The target is a DUF6922 domain-containing protein from Planctomycetota.

Target sequence: MDSTLPESWRVFFWDYDFASLRQEANRECVIGRMLSHGTWDAIAWTRNTYGDAAIREWILRHEGRCLTSEQLRFWELVLDLPSDAVDAWIAVPERKIWEGTGSA

Starting nanobody binder, numbered sequentially: QVQLVESGGGSAQPGGSLRLSCAVSGSLSNILAAGWFRQAPGKQRELVARIFSDGGLTNYADSVKGRFTISRDNGWNTVYLQSNSLKPEDSAVYYCNVVELDDGYTKRYDYWGQGTQVTVSS

A model of the two together, with the target as the first chain:
């Protein structure tokens, strides 16, 4: 049985039909939104719900997309991400457009 | 110059406690985390505990969970490791580490202390 998301996370999914989201069926977009927009308690929930291994695989598969440089450095330490991969992801020129002001 | 100086090491009996301190001096602006690592002879250096600047998040090695507690003062001038219920397997050189990010978060800088020996009698 696939659980609905806790109501407190609705604020992070403003562009979805939130009531239709399911933890397992929609885990890809849920992980991505929670990591990119979530507060610390949302981050904790995400780690408890899916586990660090799933978050690590998600970040690697998406090549750091949708995360800021600061968020990537945080996850680099927490998840022991390859530092050379993180460096490369942060250096991608398209990231400036995606992040807005991610590089100074 | 950034310098990290460990203290509080020494000898302990099994079941004893030691409080390690790491004095952080110099100019650091964007500290991401501070931590304690250890290295026993012939082994690779391993993470023991880490504390992050945001949210107060902590990580512990499974082997020390419930026995060791990492903390720091509000200014990050000192980082502590309270090491309780010590075992002979905890014998190692303990190193303090601080991770700093540059203003753009593009570069990561690791700073290391010179280490303090912890020896737990077998």
């Amino acid at each position: 049985m696939d659980s609905t998301l806790p109501e407190s996370w609705r604020v992070f999914f403003w562009d979805y039909d939130f009531a239709s989201l399911r933890q397992e069926a929609n885990r890809e977009c849920v992980i991505g939104r929670m990591l990119s927009h979530g507060t610390w308690d949302a981050i904790a929930w995400t780690r408890n719900t899916y586990g660090d291994a799933a978050i690590r695989e998600w970040i690697l598969r998406h090549e750091g997309r949708c995360l800021t440089s600061e968020q990537l450095r945080f996850w680099e330490l927490v998840l022991d991400l390859p530092s050379d991969a993180v460096d490369a992801w942060i250096a991608v020129p398209e990231r400036k457009i995606w992040e807005g002001t991610g590089s100074a | 110059q950034v310098q990290l100086v460990e203290s509080g090491g020494g000898s302990a009996q099994p079941g004893g406690s030691l409080r390690l301190s790491c004095a952080v001096s110099g100019s650091l602006s964007n500290i991401l985390a501070a931590g304690w690592f250890r290295q026993a002879p012939g082994k690779q250096r391993e993470l023991v505990a880490r504390i992050f600047s945001d949210g107060g998040l902590t990580n512990y090695a499974d082997s020390v969970k419930g026995r060791f507690t990492i903390s720091r003062d509000n200014g990050w001038n000192t980082v502590y490791l309270q090491s309780n219920s010590l075992k002979p397997e905890d014998s190692a050189v303990y190193y303090c580490n601080v991770v700093e990010l540059d203003d753009g978060y593009t570069k990561r800088y690791d700073y290391w202390g010179q280490g303090t020996q912890v020896t737990v009698s077998s």

Every structure and binding outcome described here is computed rather than measured.

## Variant 1

The binder receives F52->Y and G104->N. F52, in CDR2, rests against target F74, L77 and V78, while G104, in CDR3, grazes target S69 and A104. In this binder, the pair is predicted to reduce binding sharply. No reliable complex emerges. A hydroxyl may suit that nonpolar patch poorly, but neither substitution is isolated. The starting sequence remains the working design.

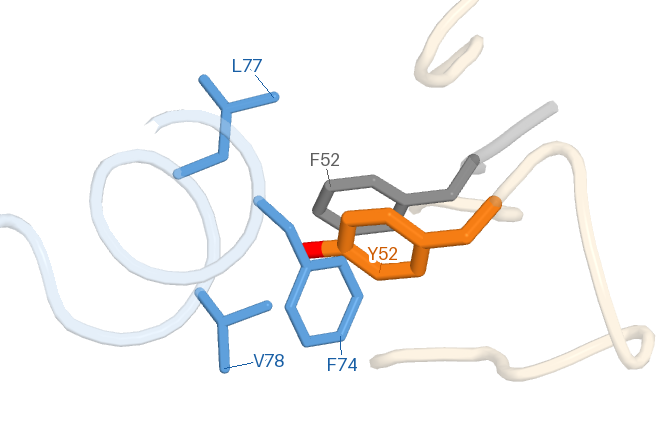
Binder F52->Y beside target F74, L77 and V78, with the old side chain gray, the new one orange and target residues blue. Throughout, dashed lines are the polar contacts of just the one model drawn; the text counts only contacts that most of the models share.

## Variant 2

L101->S and Y105->F alter CDR3, where L101 contacts target R73 and Y105 contacts target S69 and E70. These substitutions leave predicted binding about level with the working design and are not kept. S101 hardly reaches R73, but F105 adds packing and a backbone hydrogen bond there. Binder R50 loses its hydrogen bond to target L77. Gains and losses may cancel.

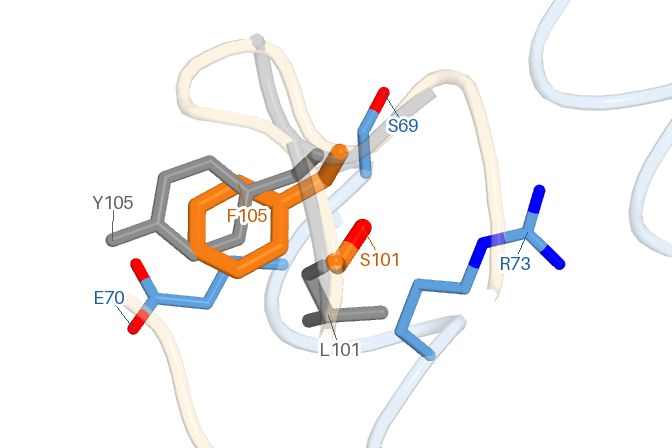
Binder Y105->F and L101->S with target S69, E70 and R73.

## Variant 3

R50->N and R108->Y replace two binder arginines. R50, in CDR2, lies against target L77 and hydrogen-bonds to its backbone, while R108, in CDR3, forms a salt bridge with target E76. This variant is expected to bind far less avidly than the working design and is dropped. Its placement is uncertain, and losing either arginine could be responsible.

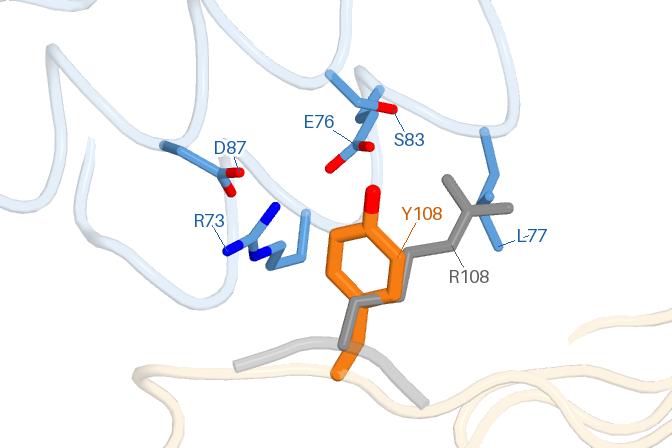
Binder R108->Y laid onto the earlier pose, near target R73, E76 and L77.

## Variant 4

R108->L alone changes the binder's salt-bridge partner for target E76. The prediction is a far less potent binder than the working design, which stays unchanged. No dependable pose results. Leucine cannot pair with a carboxylate, suggesting that the charge matters here.

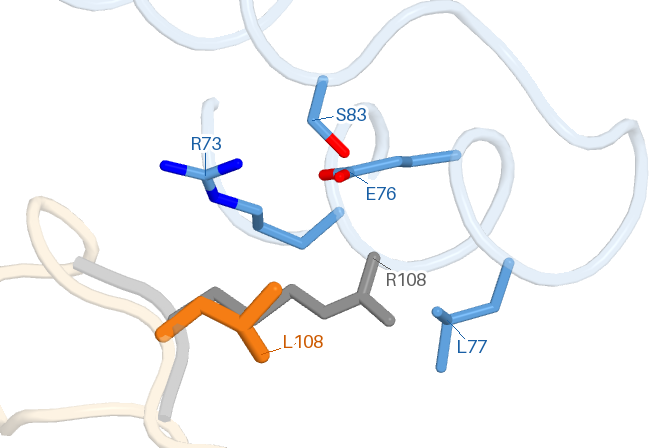
Binder R108->L laid onto the earlier pose, near target R73, E76 and L77.

## Variant 5

D54->L and L57->Y alter CDR2. D54 touches target W40 and sits near the like-charged E70, while L57 contacts target F74. Together they boost predicted binding, and the variant becomes the working design.

L54 packs against target W40, E70 and F74. Y57 meets W40 and F74 and hydrogen-bonds to target R47. Binder Y105 gains a backbone hydrogen bond to target R73, while binder T106 leaves target I90. Relieved charge repulsion and fuller coverage of the aromatic surface may both contribute.

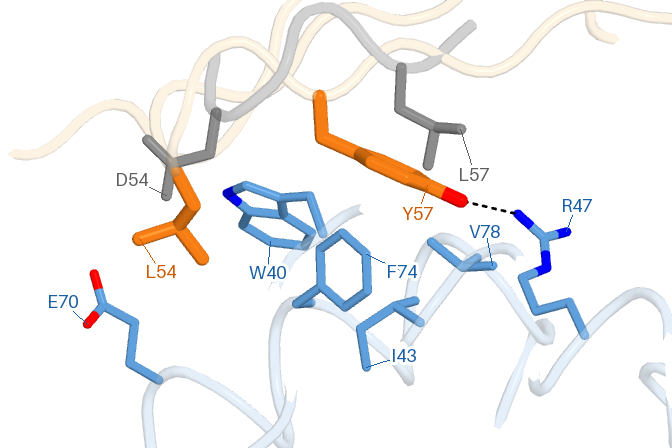
Binder L57->Y and D54->L with target W40, R47, E70 and F74.

## Variant 6

R50->D reverses a binder charge beside target L77, and L101->G removes the side chain touching target R73. Modelled binding is far down against the working design, so neither is kept. The binder finds no convincing position. Aspartate cannot donate arginine's hydrogen bond, and glycine offers little packing surface, so either could be at fault.

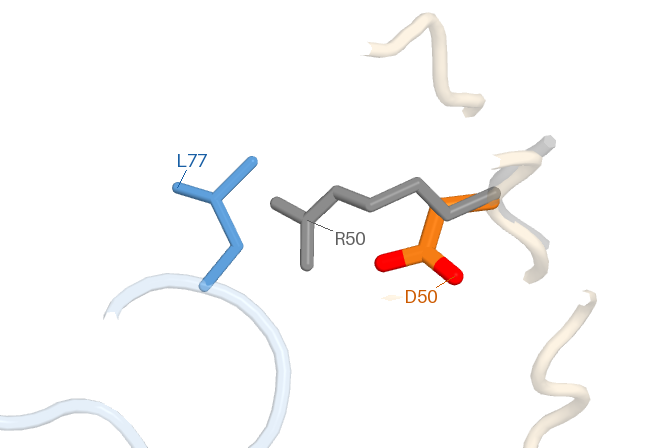
Binder R50->D laid onto the earlier pose, beside target L77.

## Variant 7

F52->I replaces the binder ring lying on target F74, L77 and V78. This variant is expected to bind much less avidly than the working design and is discarded. No reliable complex is found. Since isoleucine is also nonpolar, the patch probably needs phenylalanine's reach and flat shape as well as its hydrophobicity.

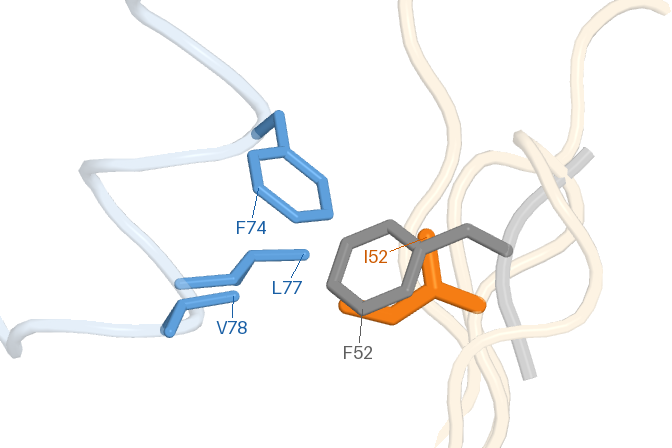
Binder F52->I with target F74, L77 and V78.

## Variant 8

L32->M changes a CDR1 residue touching target R73 and L77, and R108->Y changes the binder's partner for target E76. The pair is predicted to make binding far weaker than in the working design and is dropped. The pose is unresolved. Losing the salt bridge would fit the earlier R108 results, leaving methionine's own effect unknown.

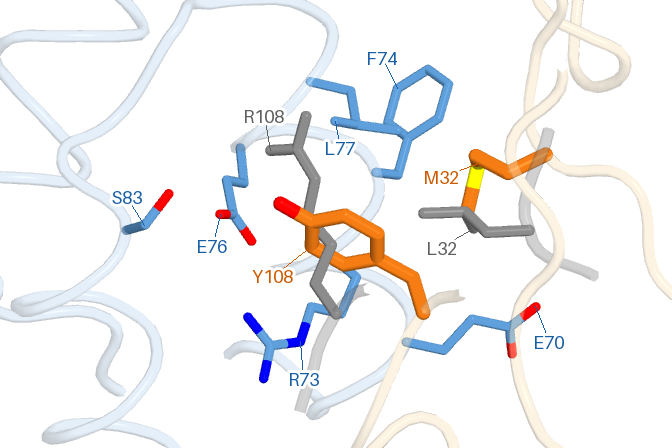
Binder R108->Y and L32->M with target R73, E76 and L77.

## Variant 9

The binder receives G55->S in CDR2 and V99->I in CDR3. G55 skims target W40, and V99 contacts target L77. In this binder, the pair greatly reduces computed binding and is not retained. No trustworthy pose is available, and the earlier contacts do not explain the loss.

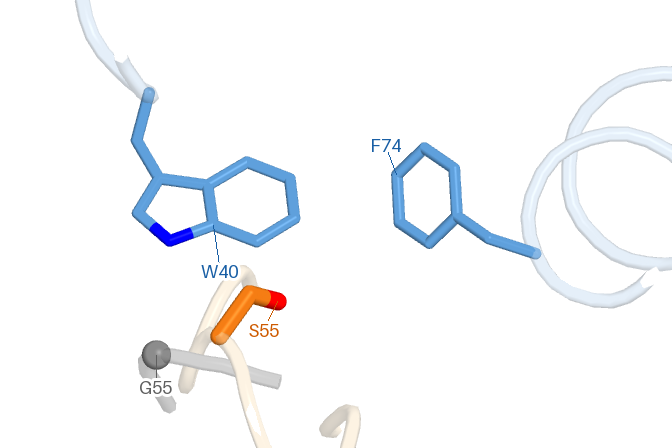
Binder G55->S laid onto the earlier pose, near target W40 and F74.

## Variant 10

R50->Y and F52->G change two binder residues on target L77, with F52 also covering target F74 and V78. Predicted binding falls far below the working design, which stands. The binder has no settled placement. Removing the ring plausibly leaves a gap over the nonpolar patch, although R50->Y may also contribute.

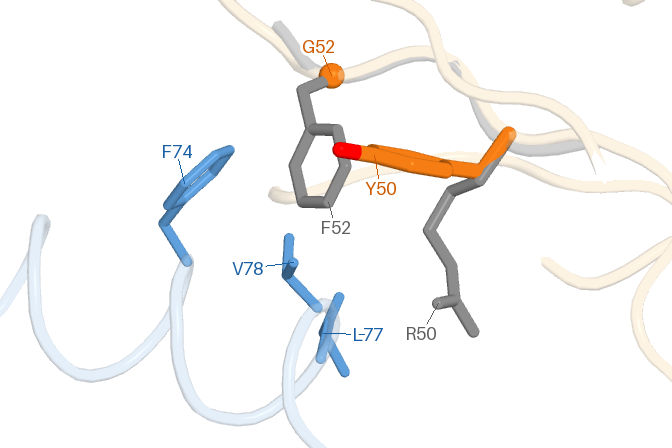
Binder R50->Y and F52->G laid onto the earlier pose, with target F74, L77 and V78.

## Variant 11

V99->I and L101->F enlarge the CDR3 residues touching target L77 and R73, respectively. The variant is expected to bind more avidly than the working design and replaces it.

Both residues keep their partners, while hydrogen bonds from binder R50, N59 and T106 to target L77, R47 and R73, respectively, disappear. Fuller packing, perhaps with a cation-pi interaction between F101 and R73, may outweigh those losses. The tolerance of I99 here points to G55->S as the likelier problem in variant 9.

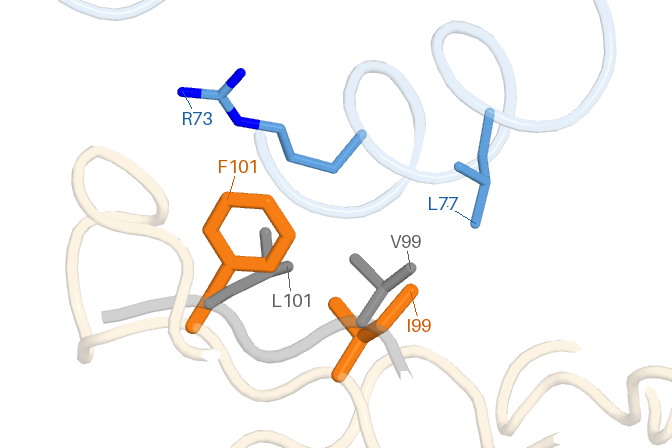
Binder L101->F and V99->I with target R73 and L77.

## Variant 12

S53->N in CDR2 and G104->Y in CDR3 replace residues that make only glancing contact, S53 with target E70 and G104 with target S69 and I90. The pair is predicted to make the binder more potent than the working design and is carried forward. N53 hydrogen-bonds to E70, Y104 lies against target K96, and binder L54 reaches target Q71. The longer side chains appear to close gaps, though either could supply the gain.

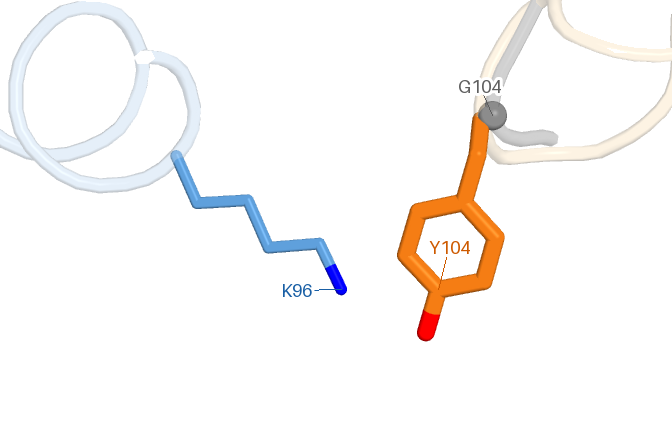
Binder G104->Y with target K96.

## Variant 13

Y104->S removes the binder ring resting on target K96. The substitution leaves predicted binding essentially unaltered, and the working design keeps Y104. S104 only brushes target S69 and I90, and binder Y57 stops packing against target R47. The K96 contact thus seems dispensable, suggesting that N53 supplies more of the preceding gain.

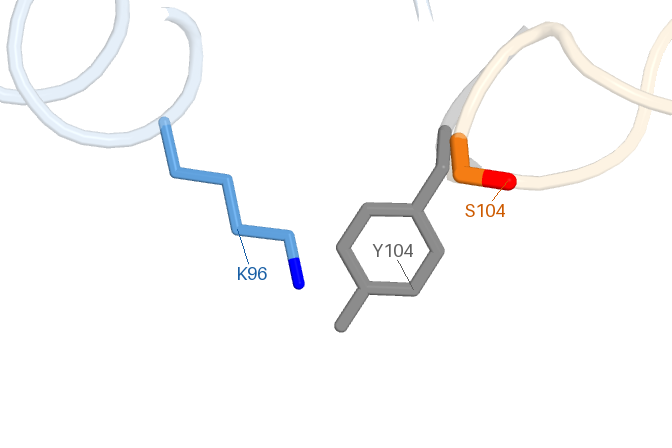
Binder Y104->S with target K96.

## Variant 14

F52->Y and F101->Y add hydroxyls to two binder rings, the first on target F74, L77 and V78 and the second on target R73. Computed binding is steeply down against the working design, and both are rejected.

The pose shifts. Y52 retains only L77, Y101 has no stable contact, and binder Y104 leaves target K96. As in variant 1, burying a hydroxyl at position 52 may be costly, but a second substitution again clouds the cause.

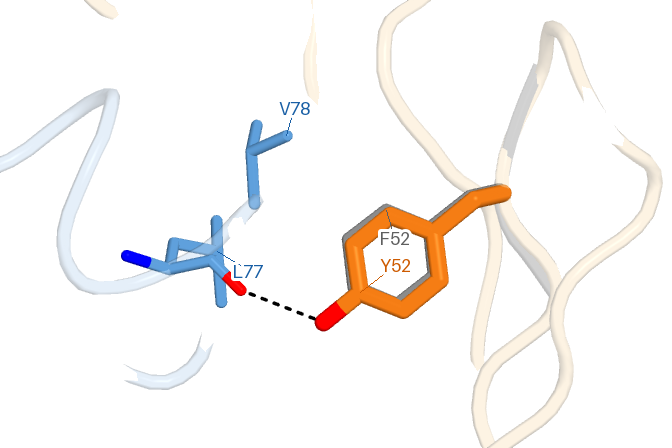
Binder F52->Y with target L77 and V78, the old binder laid onto the new pose.

## Variant 15

G55->F adds a ring where the binder's CDR2 only skims target W40. This variant is expected to bind more avidly and becomes the working design. F55 packs against target W40 and I43, although binder Y57 loses its packing against target R47. The ring probably buries nonpolar surface that neither glycine nor the small, polar serine of variant 9 can cover.

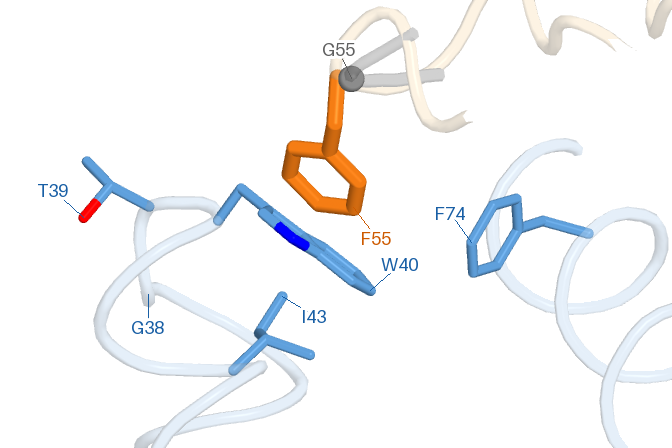
Binder G55->F with target W40, I43 and F74.

## Variant 16

N53->Q and Y57->R alter CDR2. N53 hydrogen-bonds to target E70, while Y57 contacts target W40, F74 and V78 and hydrogen-bonds to target R47. The modelled binder is less potent than the working design and is not kept.

Q53 scarcely touches E70, and R57 holds only W40 and F74. The longer amide may be misaligned for bonding, and arginine may be repelled by R47, but their effects are not separated.

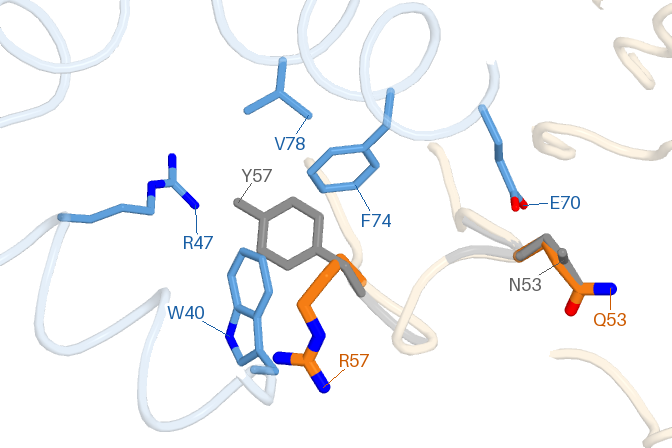
Binder Y57->R and N53->Q with target W40, R47, E70, F74 and V78.

## Variant 17

The binder receives F55->L and Y105->F. F55 covers target W40 and I43, while Y105 lies along target S69, E70 and R73, with a backbone hydrogen bond to R73. The pair is predicted to reduce binding severely and is dropped. No credible pose remains. Because Y105->F is tolerated in variant 2, losing the ring at position 55 is the likelier cause, although the surrounding sequence now differs.

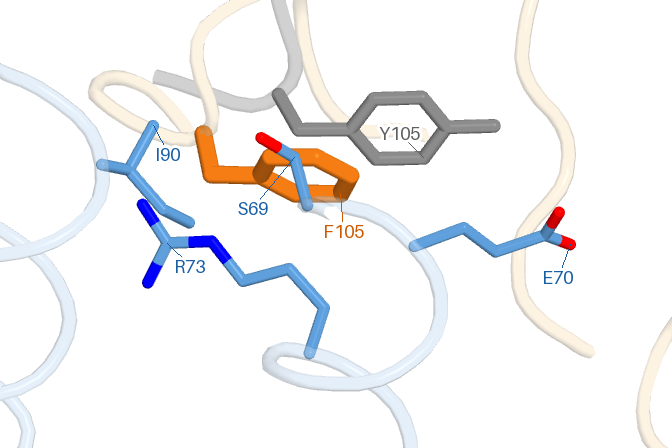
Binder Y105->F laid onto the earlier pose, with target S69, E70 and R73.

## Final design

The best design is variant 15, which carries S53->N, D54->L, G55->F, L57->Y, V99->I, L101->F and G104->Y. Its interface is confidently modelled, and its predicted binding is far better than that of the starting nanobody.

Final sequence: QVQLVESGGGSAQPGGSLRLSCAVSGSLSNILAAGWFRQAPGKQRELVARIFNLFGYTNYADSVKGRFTISRDNGWNTVYLQSNSLKPEDSAVYYCNVIEFDDYYTKRYDYWGQGTQVTVSS

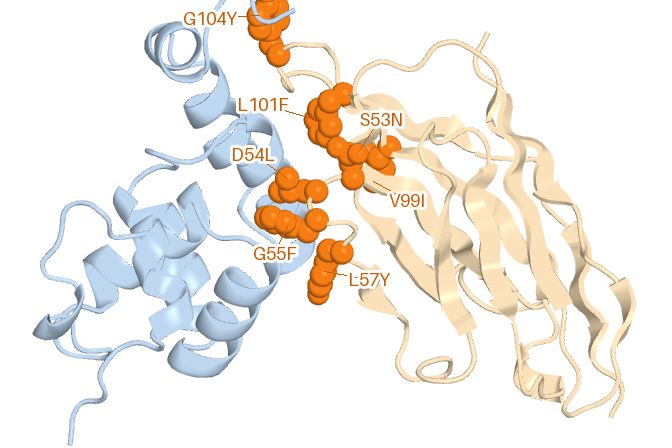
The final complex, with the target pale blue, the binder pale orange and side chains that differ from the start as orange spheres.

## What the target favors

The predictions favor a largely aromatic CDR2 over the target's nonpolar helical surface. Binder F52 covers target F74, L77 and V78, binder F55 covers target W40 and I43, and binder L54 adds packing on target Q71 and F74. Polar groups are favored where they have partners, as with binder Y57 at target R47 and binder N53 at target E70.

Around target R73 and L77, the favored binder has nonpolar L32, I99 and F101, with aromatic Y105 extending to target S69 and E70. Binder position 104 accepts tyrosine or serine. Binder R108 is best retained, since every variant replacing it fares much worse, although its salt bridge to target E76 is not among the final contacts.

The clearest binder substitutions to avoid are F52->I and R108->L, each tested alone. Paired substitutions argue more tentatively against tyrosine or glycine at 52, an acid at 54, serine or leucine at 55, glutamine at 53 with arginine at 57, and replacing R50.